# Tuning a helical minibinder against a DUF2004 protein

The target was a DUF2004 domain-containing protein from *Flavobacterium aquidurense*, possibly just one domain of it. The site was a surface of β-strands and flanking loops, with hydrophobic side chains interspersed among acidic ones.

Target sequence: MSENLKKYFKNSDLEKTGGGYYVTEIELDNKVFEIALTISTQLKNVDKNELEKVENYIENLKVHQQDITDLLIEDFKAGGETRNYIDLHVKLLDEEDIADLIQDADKKLSIEEKLLSALDLMTIDFIPEKNKEMDIFAVYDYILGACITDCILTVYINKDNTVVITIDS

Starting minibinder, 64 residues: MRRKALIEGLQTVRLAKLIVSLYLKDGSDDPEDKKIVRDFRKEVEKVKSKFPKRLQEKLDEIFR

Computed backbone of the complex, before any changes:
Amino acid sequence: MSENLKKYFKNSDLEKTGGGYYVTEIELDNKVFEIALTISTQLKNVDKNELEKVENYIENLKVHQQDITDLLIEDFKAGGETRNYIDLHVKLLDEEDIADLIQDADKKLSIEEKLLSALDLMTIDFIPEKNKEMDIFAVYDYILGACITDCILTVYINKDNTVVITIDS
Amino acid sequence: MRRKALIEGLQTVRLAKLIVSLYLKDGSDDPEDKKIVRDFRKEVEKVKSKFPKRLQEKLDEIFR
């Protein structure tokens, strides 16, 4: 097992399960979310090069997380799935829920921009195994208030570095 | 709070897709590979009811 990966998953036993989730909480910019490692087998059997990619990514997580935030903003402006997710919630949420979500947002923004700024990152999930059906490197899951909706905005980062934004409902 | 159940459900769906892909769809009739999937499915059944219903349905579809 890589010594660098142990730094991030100290609270889990990465060698106890045959396959599963290895999770830890992380804090960036006063926000707390989970990072996870999803593998089909014991960690020692996973390709070391794939684990090193995860380690290097986590070591630069602040930059990568900001890049995805910027991508969502650009996707929103372009009328993509990020915009569709926000527009869906404008339609479906009542005024009280919207007010709670946007109470700390910049007052100059539109309602939609305020909701975008309230989008909460729940987890970044790494899948360091190659297969024909799932060629995903990392998955970011965002939500507008987990008590209000179970509709998820998901960003898939493929191993070829292509990115797909989708709504998981 | 239901946030944890949602996160765990999403992770379980992803793991299920990964295991089924690696040990069934990618082409092994190996009895040990079939046992891996069968044992994993049994463990999922023990915890599935705590996840949102739509994720339970996704898991049922993956194992169909």
């Amino acid at each position: 097992m890589s010594e660098n990966l142990k730094k991030y998953f100290k609270n889990s036993d990465l060698e106890k399960t045959g396959g599963g989730y290895y999770v830890t909480e992380i804090e960036l910019d006063n926000k707390v979310f989970e990072i996870a490692l999803t593998i089909s087998t014991q960690l020692k059997n996973v390709d070391k090069n794939e684990l090193e990619k995860v380690e290097n990514y986590i070591e630069n997580l602040k930059v990568h997380q900001q890049d995805i935030t910027d991508l969502l903003i650009e996707d929103f402006k372009a009328g993509g799935e990020t915009r569709n997710y926000i527009d869906l919630h404008v339609k479906l949420l009542d005024e009280e829920d919207i007010a709670d979500l946007i109470q700390d947002a910049d007052k100059k923004l539109s309602i939609e921009e305020k909701l975008l700024s309230a989008l909460d990152l729940m987890t970044i999930d790494f899948i360091p195994e190659k297969n024909k059906e799932m060629d995903i490197f990392a998955v970011y899951d965002y939500i507008l208030g987990a008590c209000i909706t179970d509709c998820i905005l998901t960003v898939y980062i493929n191993k070829d570095n292509t990115v797909v934004i989708t709504i998981d409902s | 709070m239901r946030r944890k159940a949602l996160i765990e459900g999403l992770q379980t769906v992803r793991l299920a897709k990964l295991i089924v892909s690696l040990y069934l769809k990618d082409g092994s009739d190996d009895p040990e590979d079939k046992k891996i999937v069968r044992d994993f499915r049994k463990e999922v059944e023990k915890v599935k009811s705590k996840f949102p219903k739509r994720l339970q349905e996704k898991l049922d579809e993956i194992f169909r």

However plausible, all the structures and binding effects here were computed, not measured. Each trial altered the best design so far, called the parent sequence. Substituted residues always belong to the binder, and the residues they contact to the target.

## Trial 1: Pro52→Ile + Arg54→Ser

Loop residue Pro52 grazed target Asp150, while Arg54, on helix 3, formed salt bridges and backbone hydrogen bonds with Asp150 and Asp168. Computed binding went down sharply, and no reliable pose emerged. Serine may have been too small to cover this patch, though losing proline could also have loosened the loop.

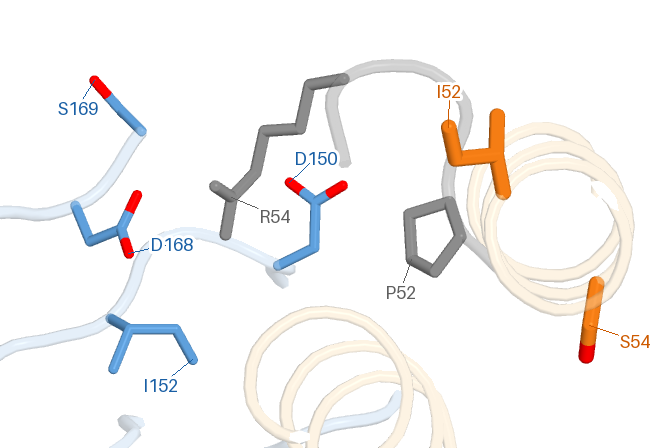
Pro52→Ile + Arg54→Ser laid onto the parent pose near target Asp150 and Asp168, with old side chains gray, new ones orange and target residues blue. Here and below, any dashes link polar atoms that lie close in one sampled model; a bond that most other predictions lack is treated as absent in the text.

## Trial 2: Leu6→Gln + Lys17→Asn

On helix 1, Leu6 lay against target Met122, Asp150 and Ile152, and Lys17 brushed Met134. The variant was predicted to bind more weakly. Gln6 kept only Ile152, Asn17 had no steady partner, and binder Arg54 lost its salt bridge to Asp150. A polar amide probably suited the methionine and isoleucine patch poorly.

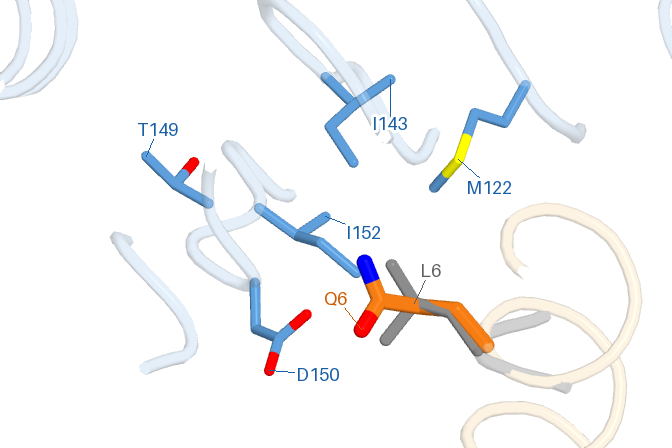
Leu6→Gln beside target Met122, Asp150 and Ile152.

## Trial 3: Leu6→Val + Leu18→Val

Leu6 occupied the Met122 patch, and Leu18, farther along helix 1, rested on target Ile39, Ser40 and Ile127. Shortening both was predicted to be damaging. Val6 reached only Met122, Val18 traded Ile39 for Met134, and binder Arg54 lost its salt bridge to Asp168. Contacts gained elsewhere apparently did not compensate for valine's shorter reach.

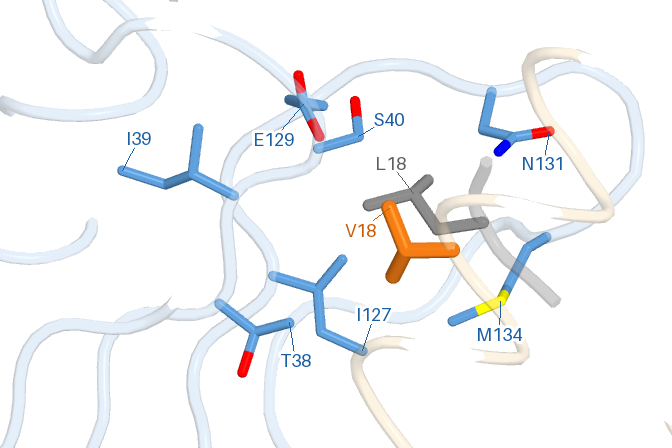
Leu18→Val among target Ile39, Ser40, Ile127 and Met134.

## Trial 4: Leu15→Glu + Leu22→Ala

Also on helix 1, Leu15 covered target Gly20 and Thr38, and Leu22 leaned on Asn131. Computed binding went down. Glu15 hydrogen-bonded to the Gly20 backbone, but Ala22 hardly reached the target, and binder Leu18 left Ile39 and Ser40. The polar bond seemed poor compensation for the lost packing.

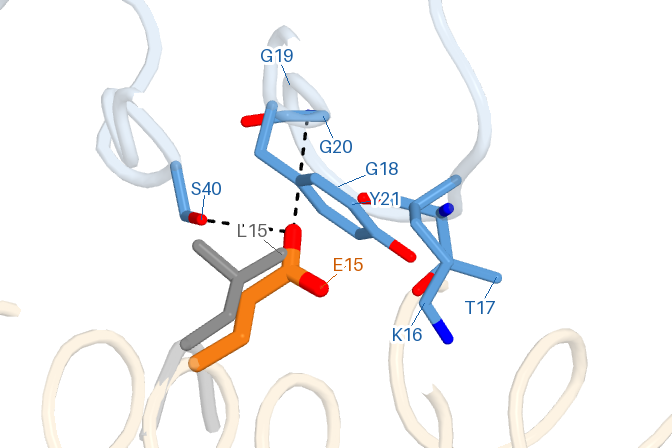
Leu15→Glu near target Gly19, Gly20 and Tyr21.

## Trial 5: Lys25→Arg + Asp26→Glu

Lys25, ending helix 1, formed a salt bridge with target Glu133, while loop residue Asp26 skimmed Asn131 and Lys132. By the model, this variant was far less likely to bind. It could not be placed with confidence. Both charges were preserved, and the contacts did not explain so large a loss.

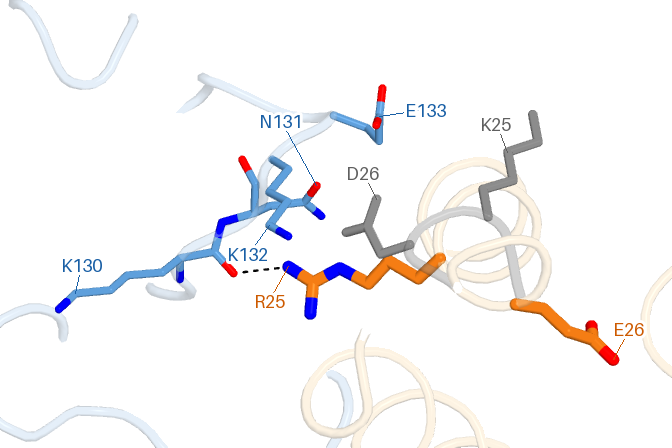
Lys25→Arg + Asp26→Glu beside target Asn131, Lys132 and Glu133.

## Trial 6: Gln11→Leu + Pro52→Lys

Gln11, midway along helix 1, touched target Tyr21, and Pro52 sat at the fringe by Asp150. The pair was predicted to be strongly deleterious, with no dependable pose. Leucine's inability to hydrogen-bond through its side chain, or a more flexible loop, could have been responsible.

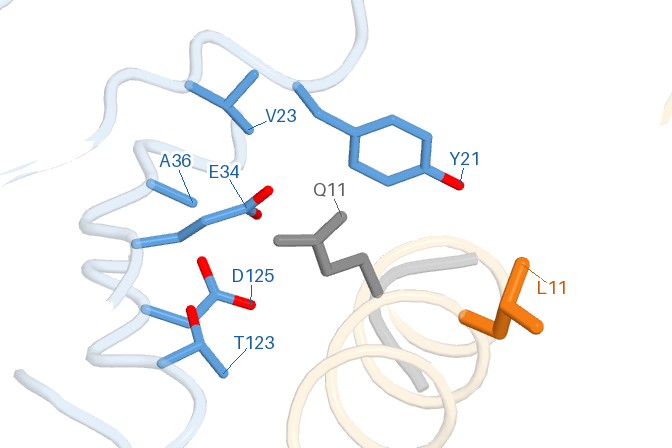
Gln11→Leu laid onto the parent pose near target Tyr21, Glu34 and Thr123.

## Trial 7: Arg14→Asn + Lys25→Tyr

Arg14, on helix 1, bridged target Asp125 and Asp141 while lying against Val139, and Lys25 paired with Glu133. Computed binding fell steeply, leaving no credible complex. Removing positive charge opposite these acids was a likely cause, though neither substitution was tested alone.

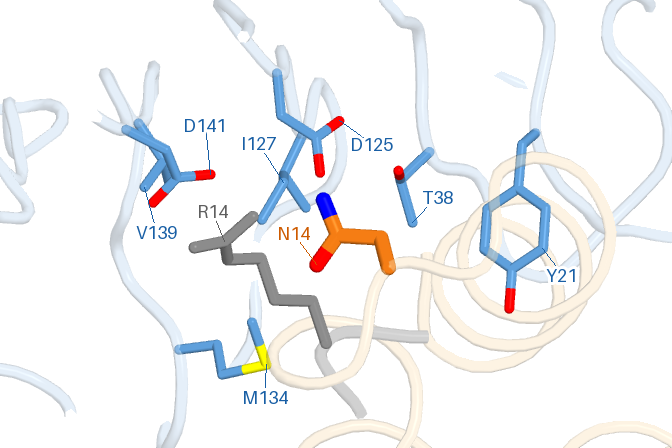
Arg14→Asn laid onto the parent pose near target Asp125, Val139 and Asp141.

## Trial 8: Arg3→Met + Gln11→Tyr

Arg3, early in helix 1, paired with target Asp120, hydrogen-bonded to the Leu121 backbone and touched Met122 and Ala146. Gln11 met only Tyr21. The substitutions were predicted to be beneficial, and both entered the parent sequence.

Met3 gave up the polar bonds but kept the packing. Tyr11 spread across Tyr21, Val23, Ala36, Thr123 and Asp125 and hydrogen-bonded to Glu34 and Thr123, while binder Arg14 gained Ile127. A broad ring with a polar tip plausibly suited this mixed surface, although Met3 may have contributed.

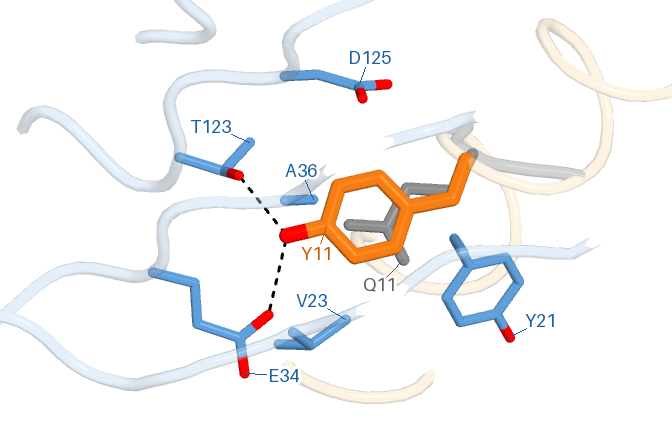
Gln11→Tyr among target Tyr21, Val23, Glu34 and Thr123.

## Trial 9: Leu6→Val + Lys25→Ile

In the new parent sequence, Leu6 still contacted target Met122, Asp150 and Ile152, while Lys25 lay near the like-charged Lys132. The variant was predicted to bind far more weakly and had no reliable pose. Any relief of repulsion was apparently outweighed, perhaps by reduced packing at position 6.

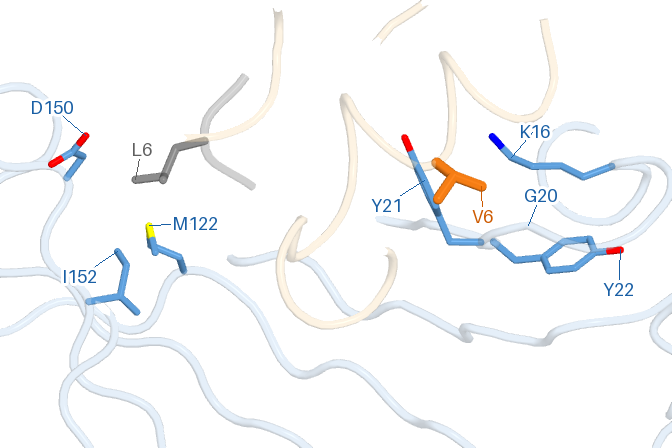
Leu6→Val laid onto the parent pose, with target Met122, Asp150 and Ile152.

## Trial 10: Ile7→Val + Leu15→Phe

Ile7, on helix 1, touched target Met122, and Leu15 sat over Gly20 and Thr38. Computed binding went down. Those contacts survived, Phe15 added Gly19, and binder Thr12 gained a hydrogen bond to Tyr21, so the contacts offered no clear explanation.

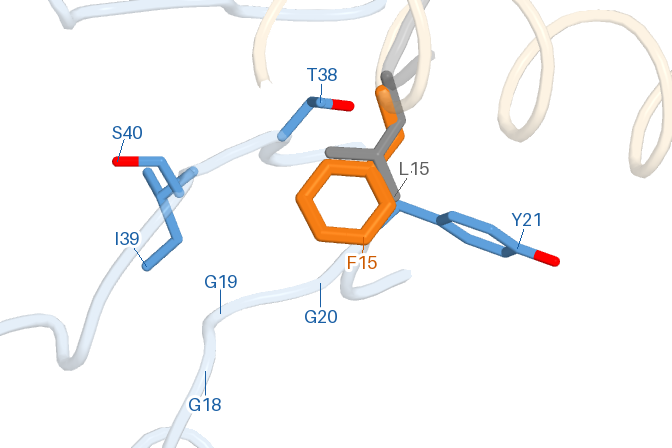
Leu15→Phe against target Gly19, Gly20 and Thr38.

## Trial 11: Ser21→His + Arg54→Lys

Ser21, on helix 1, lightly touched target Asn131 and Glu133. Arg54 lay across Asp150, Asp168 and Ser169, bonding to both acids. These substitutions were predicted to be deleterious. His21 packed against both neighbors and hydrogen-bonded to Asn131, but Lys54 retained only Ser169, and binder Arg2, Leu6 and Arg14 also lost contacts. Positive charge alone seemed insufficient at position 54.

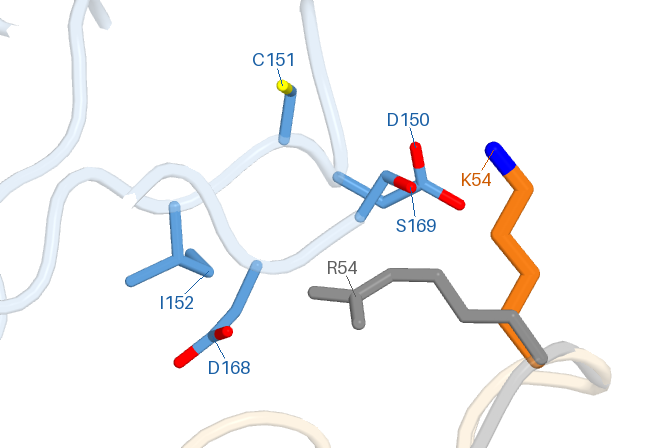
Arg54→Lys near target Asp150, Asp168 and Ser169.

## Trial 12: Leu18→Ile + Lys25→Arg

Leu18 nestled among target Ile39, Ser40, Ile127, Glu129 and Asn131, with Lys25 near Lys132. The model made binding much less likely. The binder shifted, neither new residue held a contact, and binder Ile19 left Ser40. Isoleucine's β-branch may have fitted badly, but the arginine could equally have been at fault.

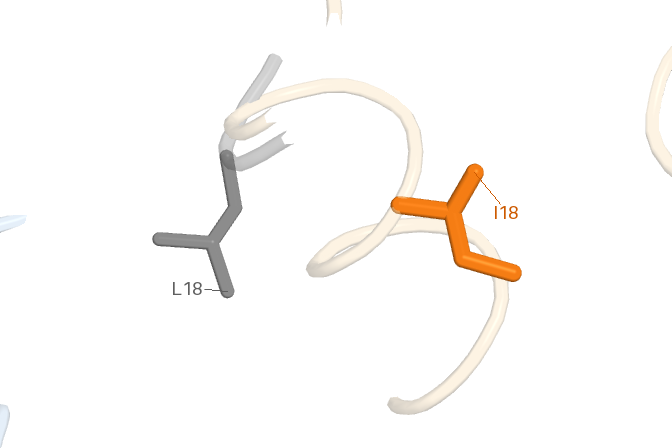
Leu18→Ile with the parent binder laid onto the new pose, where no target residue is near enough to draw.

## Trial 13: Ile7→Lys + Arg54→Phe

Ile7 rested on target Met122, and Arg54 held its salt bridges to Asp150 and Asp168. Computed binding went up, and both substitutions joined the parent sequence.

Lys7 lay along Met122 and Thr123, and Phe54 covered Asp150, Asp168 and Ser169 without polar bonds. Binder Tyr11 gained packing against Glu34 but lost its hydrogen bond to Thr123, and Leu6 left Asp150. Broad coverage may have mattered more than charge at position 54, consistent with the serine and lysine results. Lys7 could also have helped by placing a positive charge near an acidic surface.

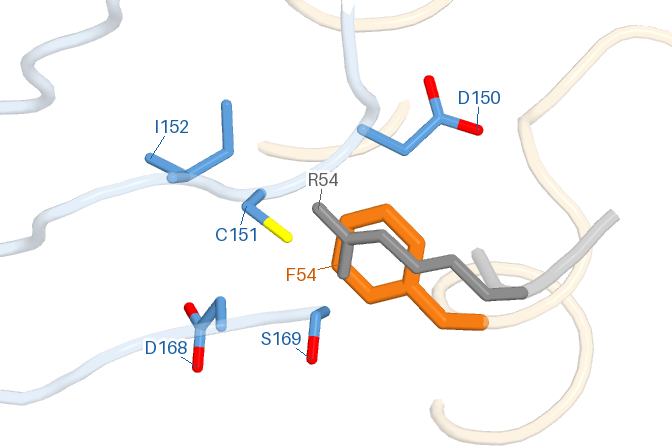
Arg54→Phe against target Asp150, Asp168 and Ser169.

## Trial 14: Ile19→Phe + Ser21→Asn

On helix 1, Ile19 contacted target Ser40, while Ser21 now hydrogen-bonded to Asn131 and touched Glu133. Weaker binding was predicted. Phe19 found no new partner, Asn21 kept only Glu133, and binder Arg2 lost its packing against Cys147. The larger side chains may have fitted this edge less well.

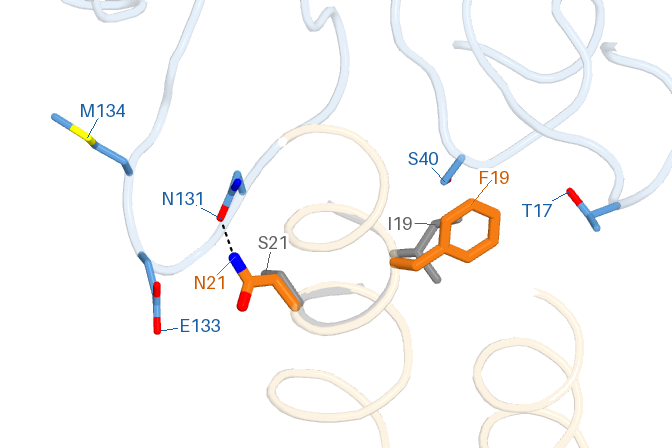
Ile19→Phe + Ser21→Asn near target Ser40, Asn131 and Glu133.

## Trial 15: Leu10→His + Tyr23→Thr

Both helix 1 residues made only glancing contacts, Leu10 with target Met122 and Asp141, and Tyr23 with Ser40 and Thr41. Replacing them was predicted to be severely damaging. The pose moved, neither replacement engaged the target, and binder Met3 and Leu6 lost Ile143 and Ile152, respectively. The original residues may have supported the binder's own fold.

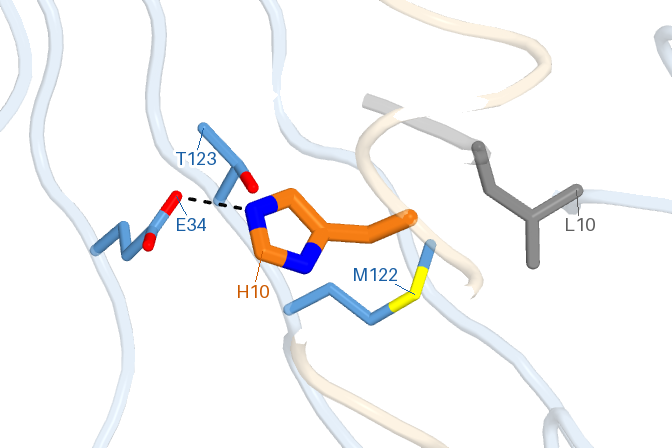
Leu10→His with the parent binder laid onto the new pose, near target Glu34, Met122 and Thr123.

## Trial 16: Phe40→Tyr + Lys58→Phe

Phe40, on helix 2, just reached target Thr17, and Lys58, on helix 3, grazed Asp168. Computed binding dropped heavily, and no trustworthy pose remained. Such marginal contacts did not account for the loss.

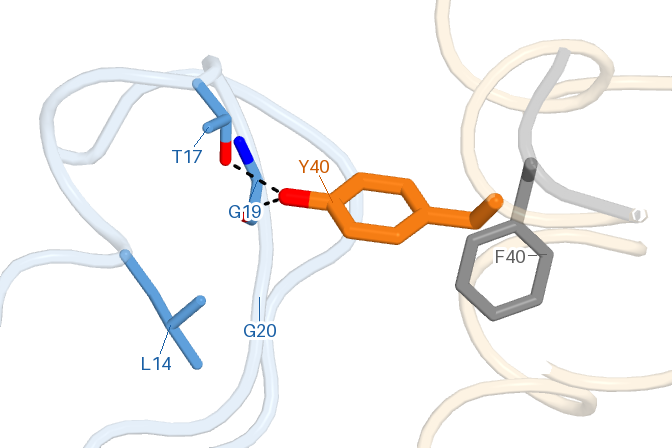
Phe40→Tyr near target Leu14, Thr17 and Gly19.

## Trial 17: Leu15→Glu + Lys25→Arg

Leu15 covered target Gly20 and Thr38, and Lys25 now leaned on Glu133. This variant was far less likely to bind, by the model, and its placement was uncertain. Burying a carboxylate where leucine had packed was probably costly, although Arg25 had also accompanied earlier large losses.

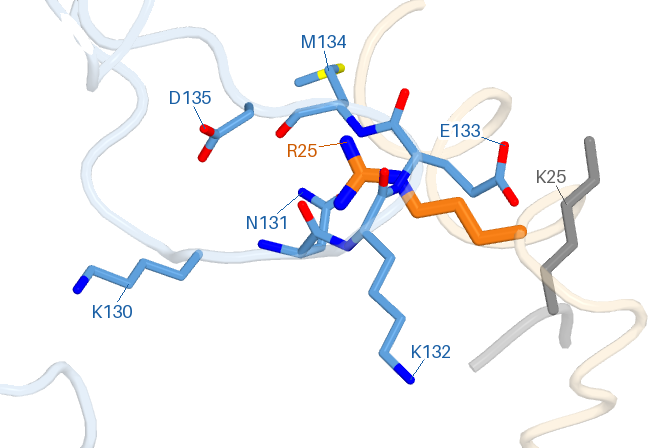
Lys25→Arg laid onto the parent pose beside target Lys132 and Glu133.

## Trial 18: Tyr23→Thr + Pro52→Tyr

Tyr23 skirted target Ser40 and Thr41, and Pro52 brushed Asp150. The prediction was for much weaker binding, with no convincing pose. Because both positions were peripheral, an effect on the binder's shape seemed more likely than lost contacts.

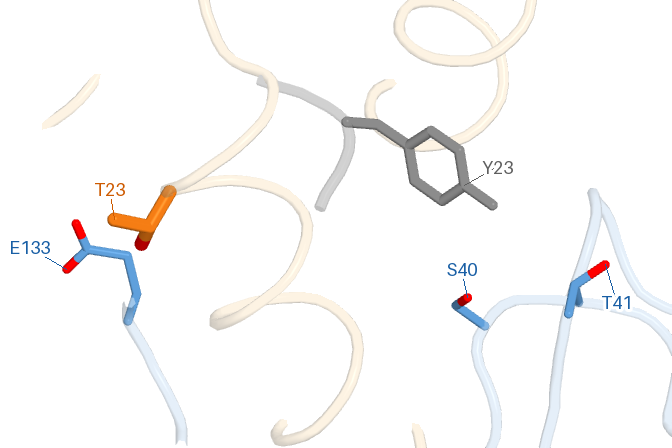
Tyr23→Thr laid onto the parent pose near target Ser40 and Thr41.

## Trial 19: Arg2→Glu + Asp26→Pro

Arg2, at the start of helix 1, touched target Cys147, hydrogen-bonded to its backbone and paired with Asp150. Asp26 skimmed Asn131 and Lys132. The pair was predicted to be roughly neutral and was not carried forward. Neither new residue held a contact, and binder Tyr11 lost its packing against Glu34. Binder Tyr23, however, packed against and hydrogen-bonded to Ser40, perhaps offsetting the losses.

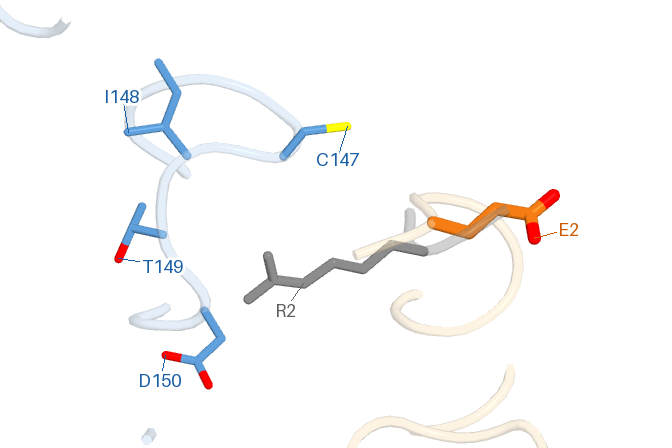
Arg2→Glu near target Cys147 and Asp150.

## What this target wants from a binder

The best design came from trial 13, carrying Arg3→Met + Ile7→Lys + Gln11→Tyr + Arg54→Phe, and was predicted to bind far more tightly than the start.

Final sequence: MRMKALKEGLYTVRLAKLIVSLYLKDGSDDPEDKKIVRDFRKEVEKVKSKFPKFLQEKLDEIFR

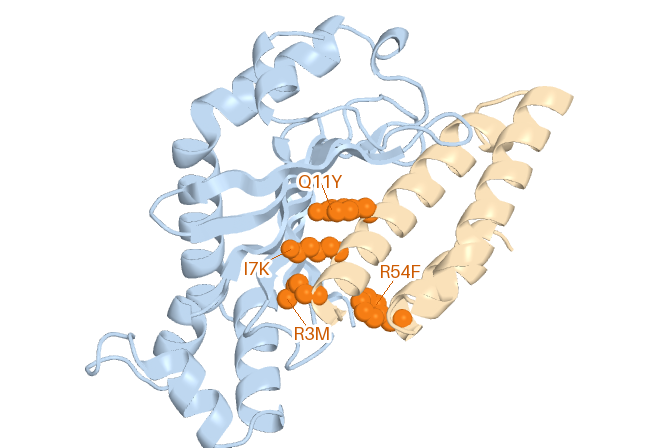
The final complex, with the target pale blue, the binder pale orange and side chains that differ from the start as orange spheres.

The predictions favored a long helix laid across the target's strands. At its center, binder Tyr11 offered an aromatic ring to target Tyr21 and Val23 and a hydrogen bond to Glu34, while Arg14 supplied positive charge to Asp125 and Asp141. Leucines at binder positions 6, 15 and 18 provided packing, and the long, flexible Met3 and Lys7 lay against target Met122. Small, polar Ser21 suited target Asn131. On helix 3, position 54 appeared to need a broad side chain over target Asp150 and Asp168, with charge optional.

The predictions disfavored variants that shortened, reshaped or added polarity to those leucines, removed Arg14, or put serine or lysine at position 54. Every variant replacing binder Tyr23, Lys25 or Pro52 also fared much worse, despite their peripheral locations, whereas losing Arg2 was tolerated. Because the substitutions always came in pairs, these preferences for individual positions remain inferences.